# Designing a minibinder for a DUF2835 domain-containing protein

The surface that our binder covered was made mostly of beta strands, bordered by loops and helices. It belonged to a DUF2835 domain-containing protein from Gammaproteobacteria.

The target's sequence was: MQRIYRFRLELSPEQCLGYYQGIIQYVLVQAESGERVQLRAENFRAFITHNGLSGRFELTTTQHGKFVALKKIN

The 88-residue binder started as: MSEEEREFLRRAARLILRAARELGVEIPWSSPEEVFEELEENARKPALGIEITPEGVGLVMEVPQGVFVVSDRGVSFIPREDIPVVEN

A model of the two together, with the target as the first chain:
């Protein structure tokens, strides 16, 4: 009974700069299904590098919208 | 903040105000200057959000009824009920 959202991101280091400065705390992501979901920017921390944030991601939540996992899947 | 970024926020403010009026979305700001000041304050503070899509990044301005998203393609509005929020 989990929800799965898949989405692709391609952000440059400059576009990620607001995250490092603490300016951005929430992100609105558009899934491949067209649905939008809001989640905390901190959930992307492990995937941000000096090359930015890129790849295809899979977000898993409970049926009631609790964060379960975020994985980079290519 | 650079002058280029400031000019973008001024344009975003005008687009947001126009969209709110055309869509009938009530907002607490009545002039482009007031919306610009809110955007400028949010850009310096940790409450600002962004929209991330395959086409790029949009500036998000949140109001109780939902969010305005401003990008190179203009402005759109997404109702709150269409945006599930993931809680940690």
């Amino acid at each position: 009974m989990q929800r799965i959202y898949r989405f692709r991101l391609e952000l440059s280091p400059e576009q990620c700069l607001g995250y490092y400065q603490g300016i951005i705390q929430y992100v609105l992501v558009q899934a491949e299904s067209g649905e939008r979901v809001q989640l905390r920017a901190e959930n992307f921390r492990a995937f941000i590098t000096h090359n930015g944030l890129s790849g295809r991601f899979e977000l898993t939540t409970t049926q009631h919208g609790k964060f379960v996992a975020l994985k980079k899947i290519n | 903040m650079s002058e280029e970024e400031r000019e973008f926020l001024r344009r975003a403010a005008r687009l947001i105000l126009r969209a709110a009026r055309e869509l009938g979305v009530e907002i607490p700001w009545s002039s482009p200057e007031e919306v610009f000041e809110e955007l400028e304050e949010n850009a310096r503070k940790p409450a600002l959000g962004i929209e991330i899509t395959p086409e790029g990044v949009g500036l998000v301005m949140e109001v109780p009824q939902g969010v305005f998203v401003v990008s190179d393609r203009g402005v759109s509005f997404i109702p709150r009920e269409d945006i599930p929020v993931v809680e940690n």

Two binder strands paired with the target, backbone to backbone. One, carrying Ile50 and Ile52, ran alongside target Tyr26 to Gln30. The other, from Pro84 to Glu87, was hydrogen-bonded to target Gln38, Gly65 and Phe67. All structures and binding changes here were computed, and none was checked by measurement. Each replacement was made in the best binder so far, which I'll call the working design.

Design 1. We began with proline 84 to valine. The proline lay against target Val37 and shared a backbone hydrogen bond with Gln38. The variant's predicted grip was tighter than before, and it became the working design. Valine kept both contacts and added a backbone bond to target Arg36, probably because it has the amide hydrogen that proline lacks. That apparently outweighed contacts lost at binder Ile52 and Val85.

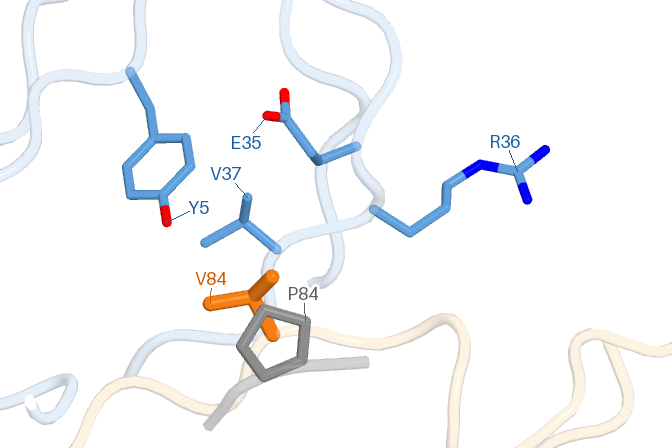
Binder proline 84 (gray) to valine (orange), with target Tyr5, Glu35, Arg36 and Val37 in blue. In every panel, a dashed line is a polar contact in that particular model; some don't hold up in repeat predictions, and the text doesn't count them.

Design 2. Next came isoleucine 50 to threonine. This strand residue touched target Tyr19 and Ile24 while pairing with Tyr26 and Leu28. In the model, the replacement appeared to leave the binder worse at binding. The backbone bonds survived but the side-chain contacts vanished, suggesting that threonine was too small and polar for this hydrophobic patch.

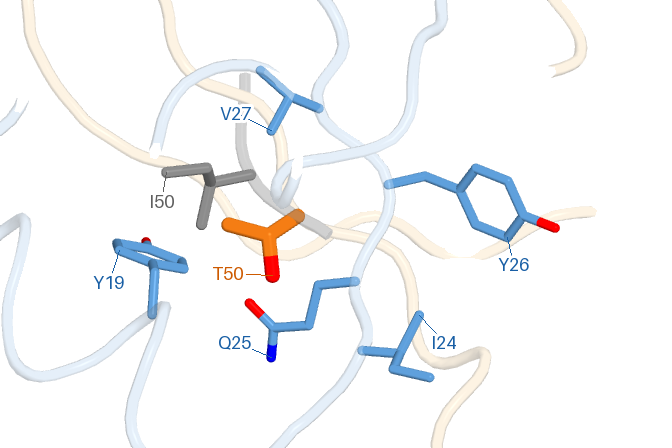
Isoleucine 50 to threonine, with target Tyr19, Ile24, Tyr26 and Val27.

Design 3. In the binder's second helix, alanine 43 to isoleucine enlarged a residue that only grazed target Ile23. The complex was predicted to form about as readily, so alanine stayed. Isoleucine also just brushed Ile23, and its extra bulk seemed to find nothing to hold.

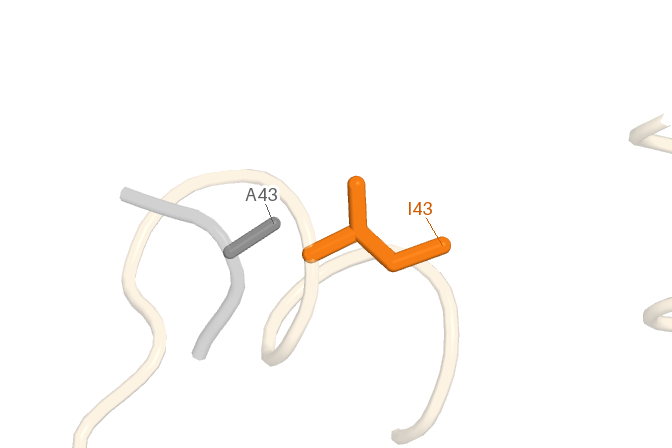
Alanine 43 to isoleucine, with no target residue near enough to draw.

Design 4. Glutamate 5 to leucine changed a residue in the first helix that had no lasting contact with the target. It made predicted binding much stronger and was carried forward. Leucine settled against target Tyr19, while binder Pro46 and Leu48 gained contact with target Ile23. The benefit could have come from the added packing, from removing a charge near a hydrophobic surface, or from both.

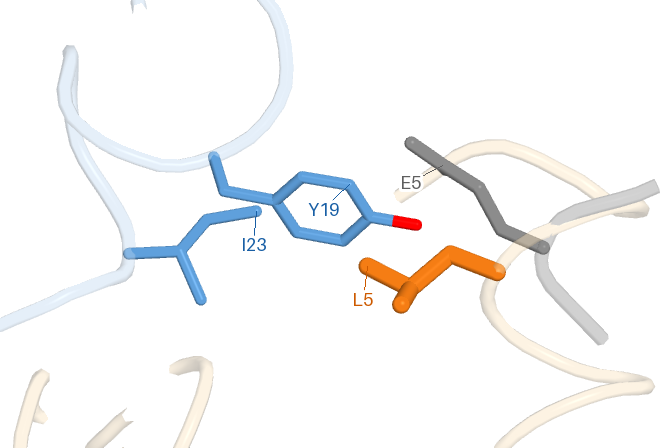
Glutamate 5 to leucine, with target Tyr19 and Ile23.

Design 5. Alanine 43 to leucine returned us to the light contact with target Ile23. Once this replacement was made, the binder was expected to grip far more loosely than the working design. Leucine still hardly reached Ile23, and binder Pro46 lost its hold on that residue. Since isoleucine had been tolerated, size alone was an unlikely cause; leucine's shape or the presence of binder Leu5 may have mattered.

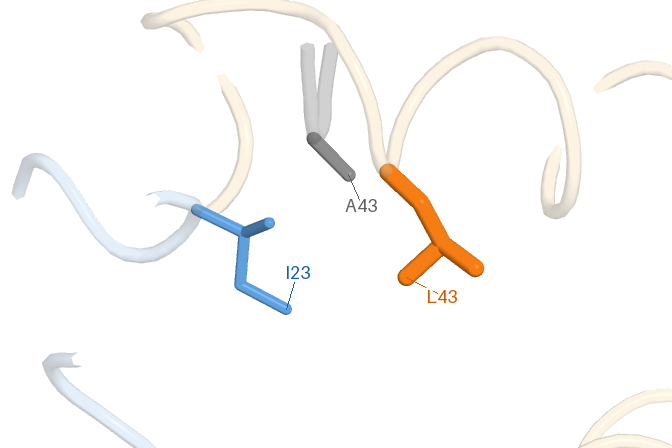
Alanine 43 to leucine, with target Ile23.

Design 6. Leucine 48 to tyrosine altered the binder's first strand, where leucine nestled against target Ile23 and Ile24 and made a backbone bond with Gln25. This seemed to leave computed affinity far lower. Tyrosine lost all those contacts and merely skimmed target Tyr26. Its broad ring probably could not fit where leucine had sat.

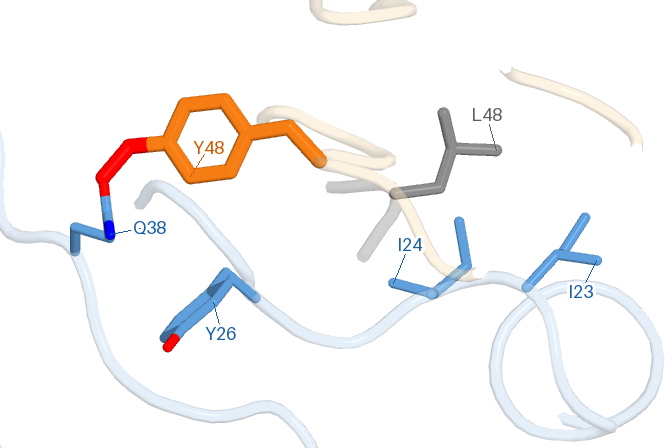
Leucine 48 to tyrosine, with target Ile23, Ile24, Tyr26 and Gln38.

Design 7. In the binder's last strand, valine 86 to alanine trimmed a side chain lodged among target Leu39, Thr61 and Phe67. The modelled grip was looser than before. Alanine preserved the backbone bond to target Gln38 but reached none of those three residues, presumably leaving a largely hydrophobic hollow unfilled.

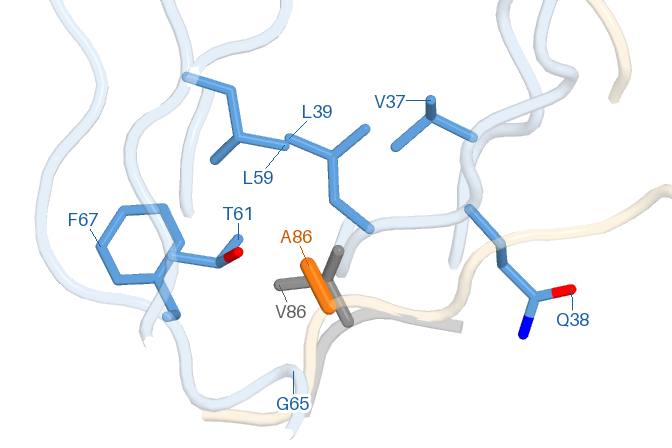
Valine 86 to alanine, with target Gln38, Leu39, Thr61 and Phe67.

Design 8. At the binder's tip we had asparagine 88 to valine. The asparagine rested on target Arg40 and hydrogen-bonded to target Glu42 and Asn43. In the model, this left the binder far worse at binding. Valine still met Arg40, but both hydrogen bonds were gone. Their loss was the likely cost, despite new packing between binder Val86 and target Gln38.

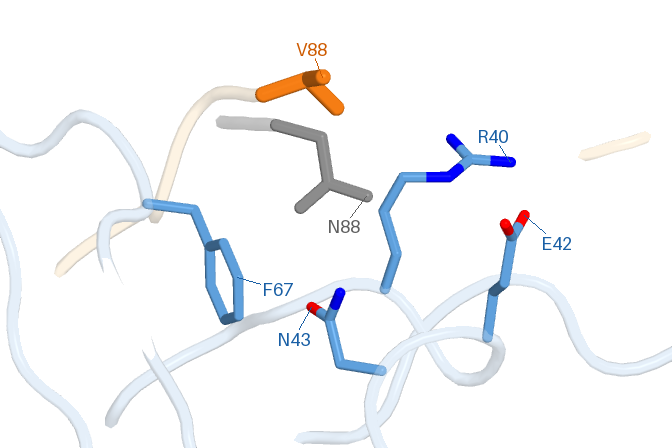
Asparagine 88 to valine, with target Arg40, Glu42, Asn43 and Phe67.

Design 9. Glutamate 51 to tryptophan changed a first-strand residue that leaned on target Leu28. The complex was predicted to form much less readily. Tryptophan left Leu28 for target Leu11, Gln15, Cys16 and Val27, while binder Pro46 and Leu48 came away from target Ile23. Making room for so large a side chain may have pulled the strand out of position.

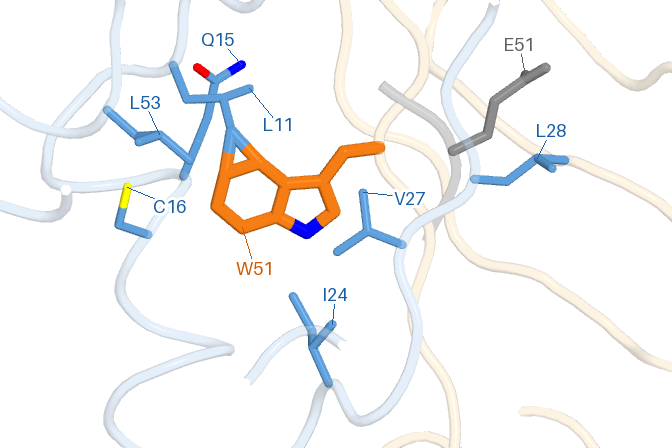
Glutamate 51 to tryptophan, with target Leu11, Gln15, Cys16, Val27 and Leu28.

Design 10. Valine 85 to glutamine involved a last-strand residue with only glancing contacts to target Gln38 and Gly65. It made computed binding essentially no different, and valine was retained. Glutamine touched the same residues just as lightly, so this side chain probably contributed little.

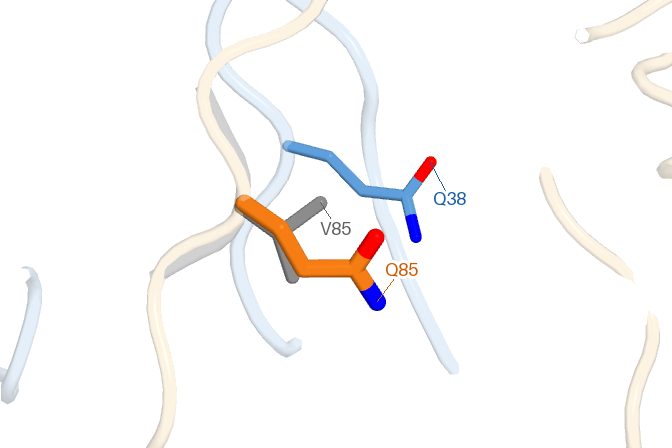
Valine 85 to glutamine, with target Gln38.

Design 11. Leucine 48 to glutamate put a charge where leucine met target Ile23, Ile24 and the backbone of Gln25. With that replacement, the binder was expected to hold far more loosely than the working design. Glutamate kept no stable contact with the target, plausibly because a carboxylate prefers water to the company of two isoleucines.

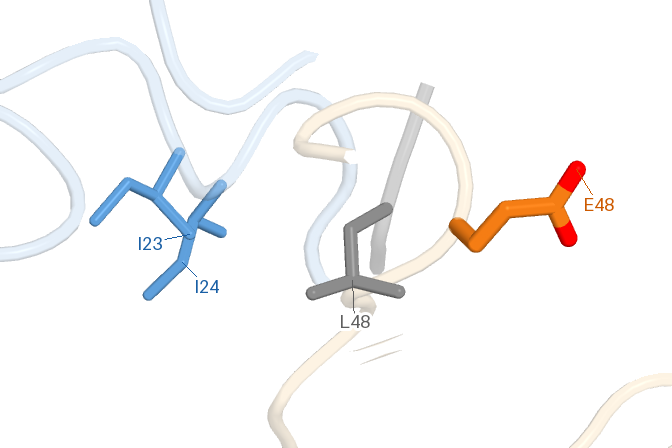
Leucine 48 to glutamate, with target Ile23 and Ile24.

Design 12. Leucine 48 to alanine shortened that same side chain beside target Ile23 and Ile24. Predicted affinity came out much lower. The backbone bond to target Gln25 remained, but the packing disappeared, as did the contact between binder Pro46 and target Ile23. Taken with tyrosine and glutamate, this suggested a site suited to a medium-sized hydrophobic residue.

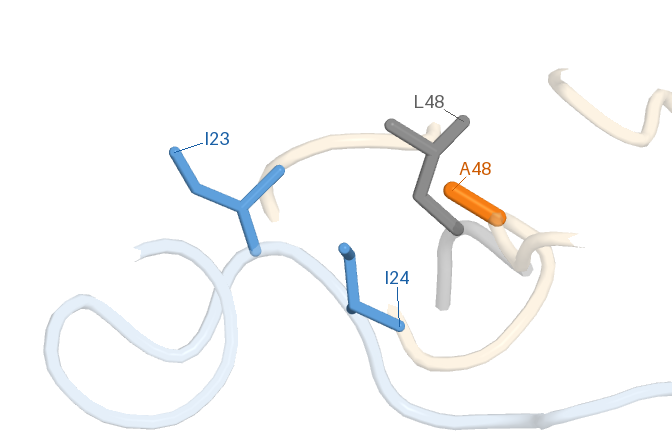
Leucine 48 to alanine, with target Ile23 and Ile24.

Design 13. Asparagine 42 to arginine changed a residue in the binder's second helix that had no consistent target contact. The variant's predicted grip was tighter, and it became the working design. Arginine itself only grazed target Ile23. Binder Leu5 gained packing on that residue as Leu48 lost it, and binder Ile50 gained target Val27. The benefit may therefore have come indirectly, through a shift in how the binder sat.

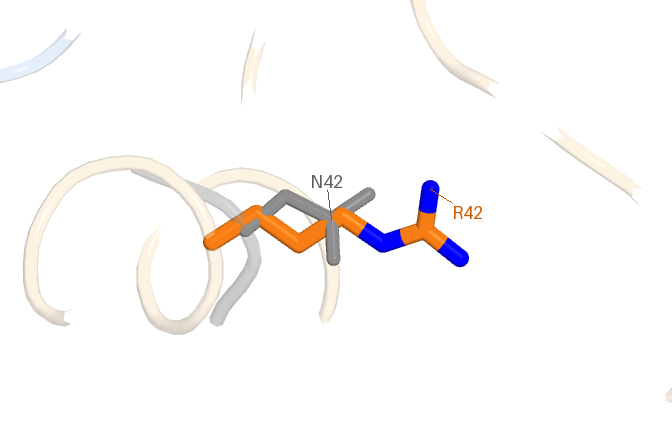
Asparagine 42 to arginine, with no target residue near enough to draw.

Design 14. Proline 46 to alanine fell in a binder loop that rested on target Gly22 and Ile23. In the model, the binder appeared no better or worse at binding, so proline stayed. Alanine kept Ile23 but lost Gly22, and binder Ile50 picked up target Tyr20. The proline ring thus seemed dispensable.

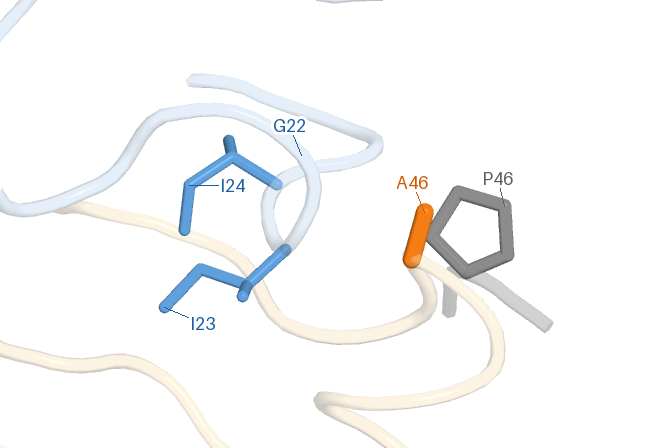
Proline 46 to alanine, with target Gly22, Ile23 and Ile24.

Design 15. Valine 84 to asparagine revisited the residue that touched target Val37 and paired with Arg36 and Gln38. The complex was expected to form about as readily, and valine was kept. Asparagine held both backbone bonds and traded the Val37 contact for another hydrogen bond to the Arg36 backbone. This supported the idea that strand pairing mattered most here.

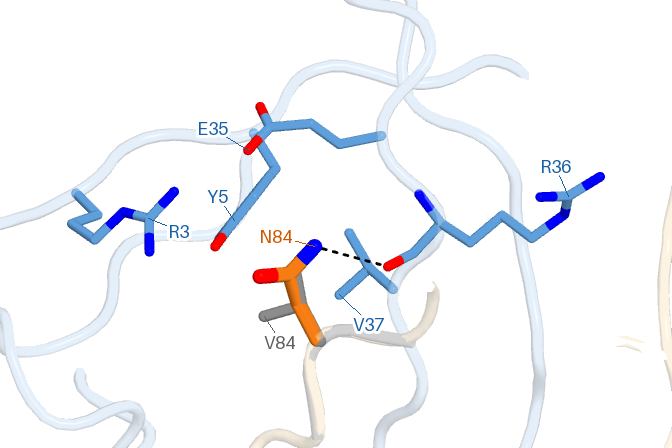
Valine 84 to asparagine, with target Arg3, Tyr5, Glu35, Arg36 and Val37.

Design 16. Leucine 5 to glycine removed the side chain that now lay on target Ile23. It made little or no difference to predicted binding, and leucine stayed. Glycine had no steady contact with the target. The earlier gain at this position may thus have owed more to losing glutamate than to adding leucine, although binder Arg42 could have changed what the position needed.

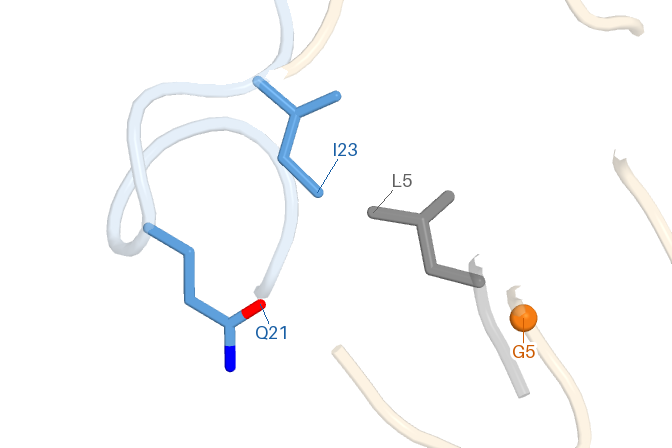
Leucine 5 to glycine, with target Gln21 and Ile23.

Design 17. Glutamate 51 to phenylalanine placed an aromatic ring where glutamate touched target Leu28. Once it was made, the binder was predicted to grip about as tightly as the working design, which remained unchanged. Phenylalanine stayed on Leu28 and added target Val29. Unlike the larger tryptophan, it apparently fitted in place, and the negative charge seemed unnecessary.

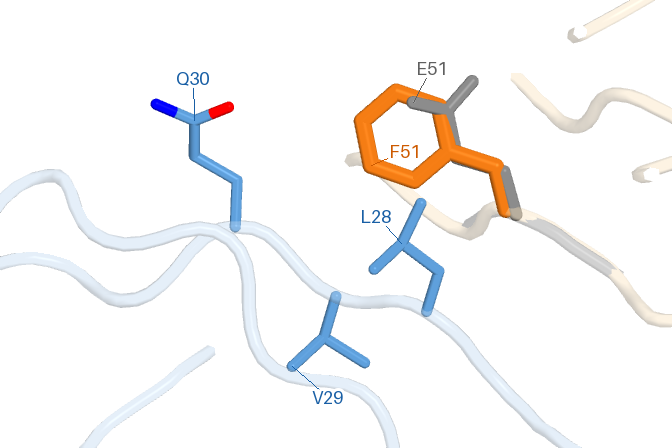
Glutamate 51 to phenylalanine, with target Leu28, Val29 and Gln30.

The best design overall combined proline 84 to valine, glutamate 5 to leucine and asparagine 42 to arginine. It was predicted to bind far better than the start, and its interface was modelled with confidence.

Its sequence was: MSEELREFLRRAARLILRAARELGVEIPWSSPEEVFEELEERARKPALGIEITPEGVGLVMEVPQGVFVVSDRGVSFIPREDIVVVEN

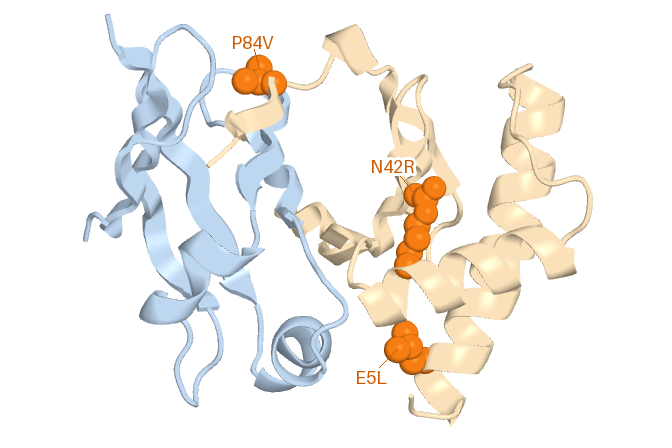
The whole final complex, with the target pale blue, the binder pale orange and the side chains that differ from the start as orange spheres.

So what did this target want? The predictions favored two binder strands paired with the target's backbone, including a residue at binder position 84 that could donate a backbone hydrogen bond, as valine and asparagine can. Along those strands they favored hydrophobic side chains of the right size: Leu48 and Ile50 near the target's Ile23 and Ile24, and Val86 among target Leu39, Thr61 and Phe67. Binder Ile52 also lay on a hydrophobic patch, though it was never varied. At the tip, they preferred a polar Asn88 that could hydrogen-bond to target Glu42 and Asn43.

Around the binder's rim, the predictions favored arginine at 42 and an uncharged residue at 5, while 46 and 85 tolerated the replacements tried. They argued against proline at 84, leucine at 43, tryptophan at 51 and valine at 88, against shrinking the side chains at 48, 50 or 86, and against tyrosine or a negative charge at 48.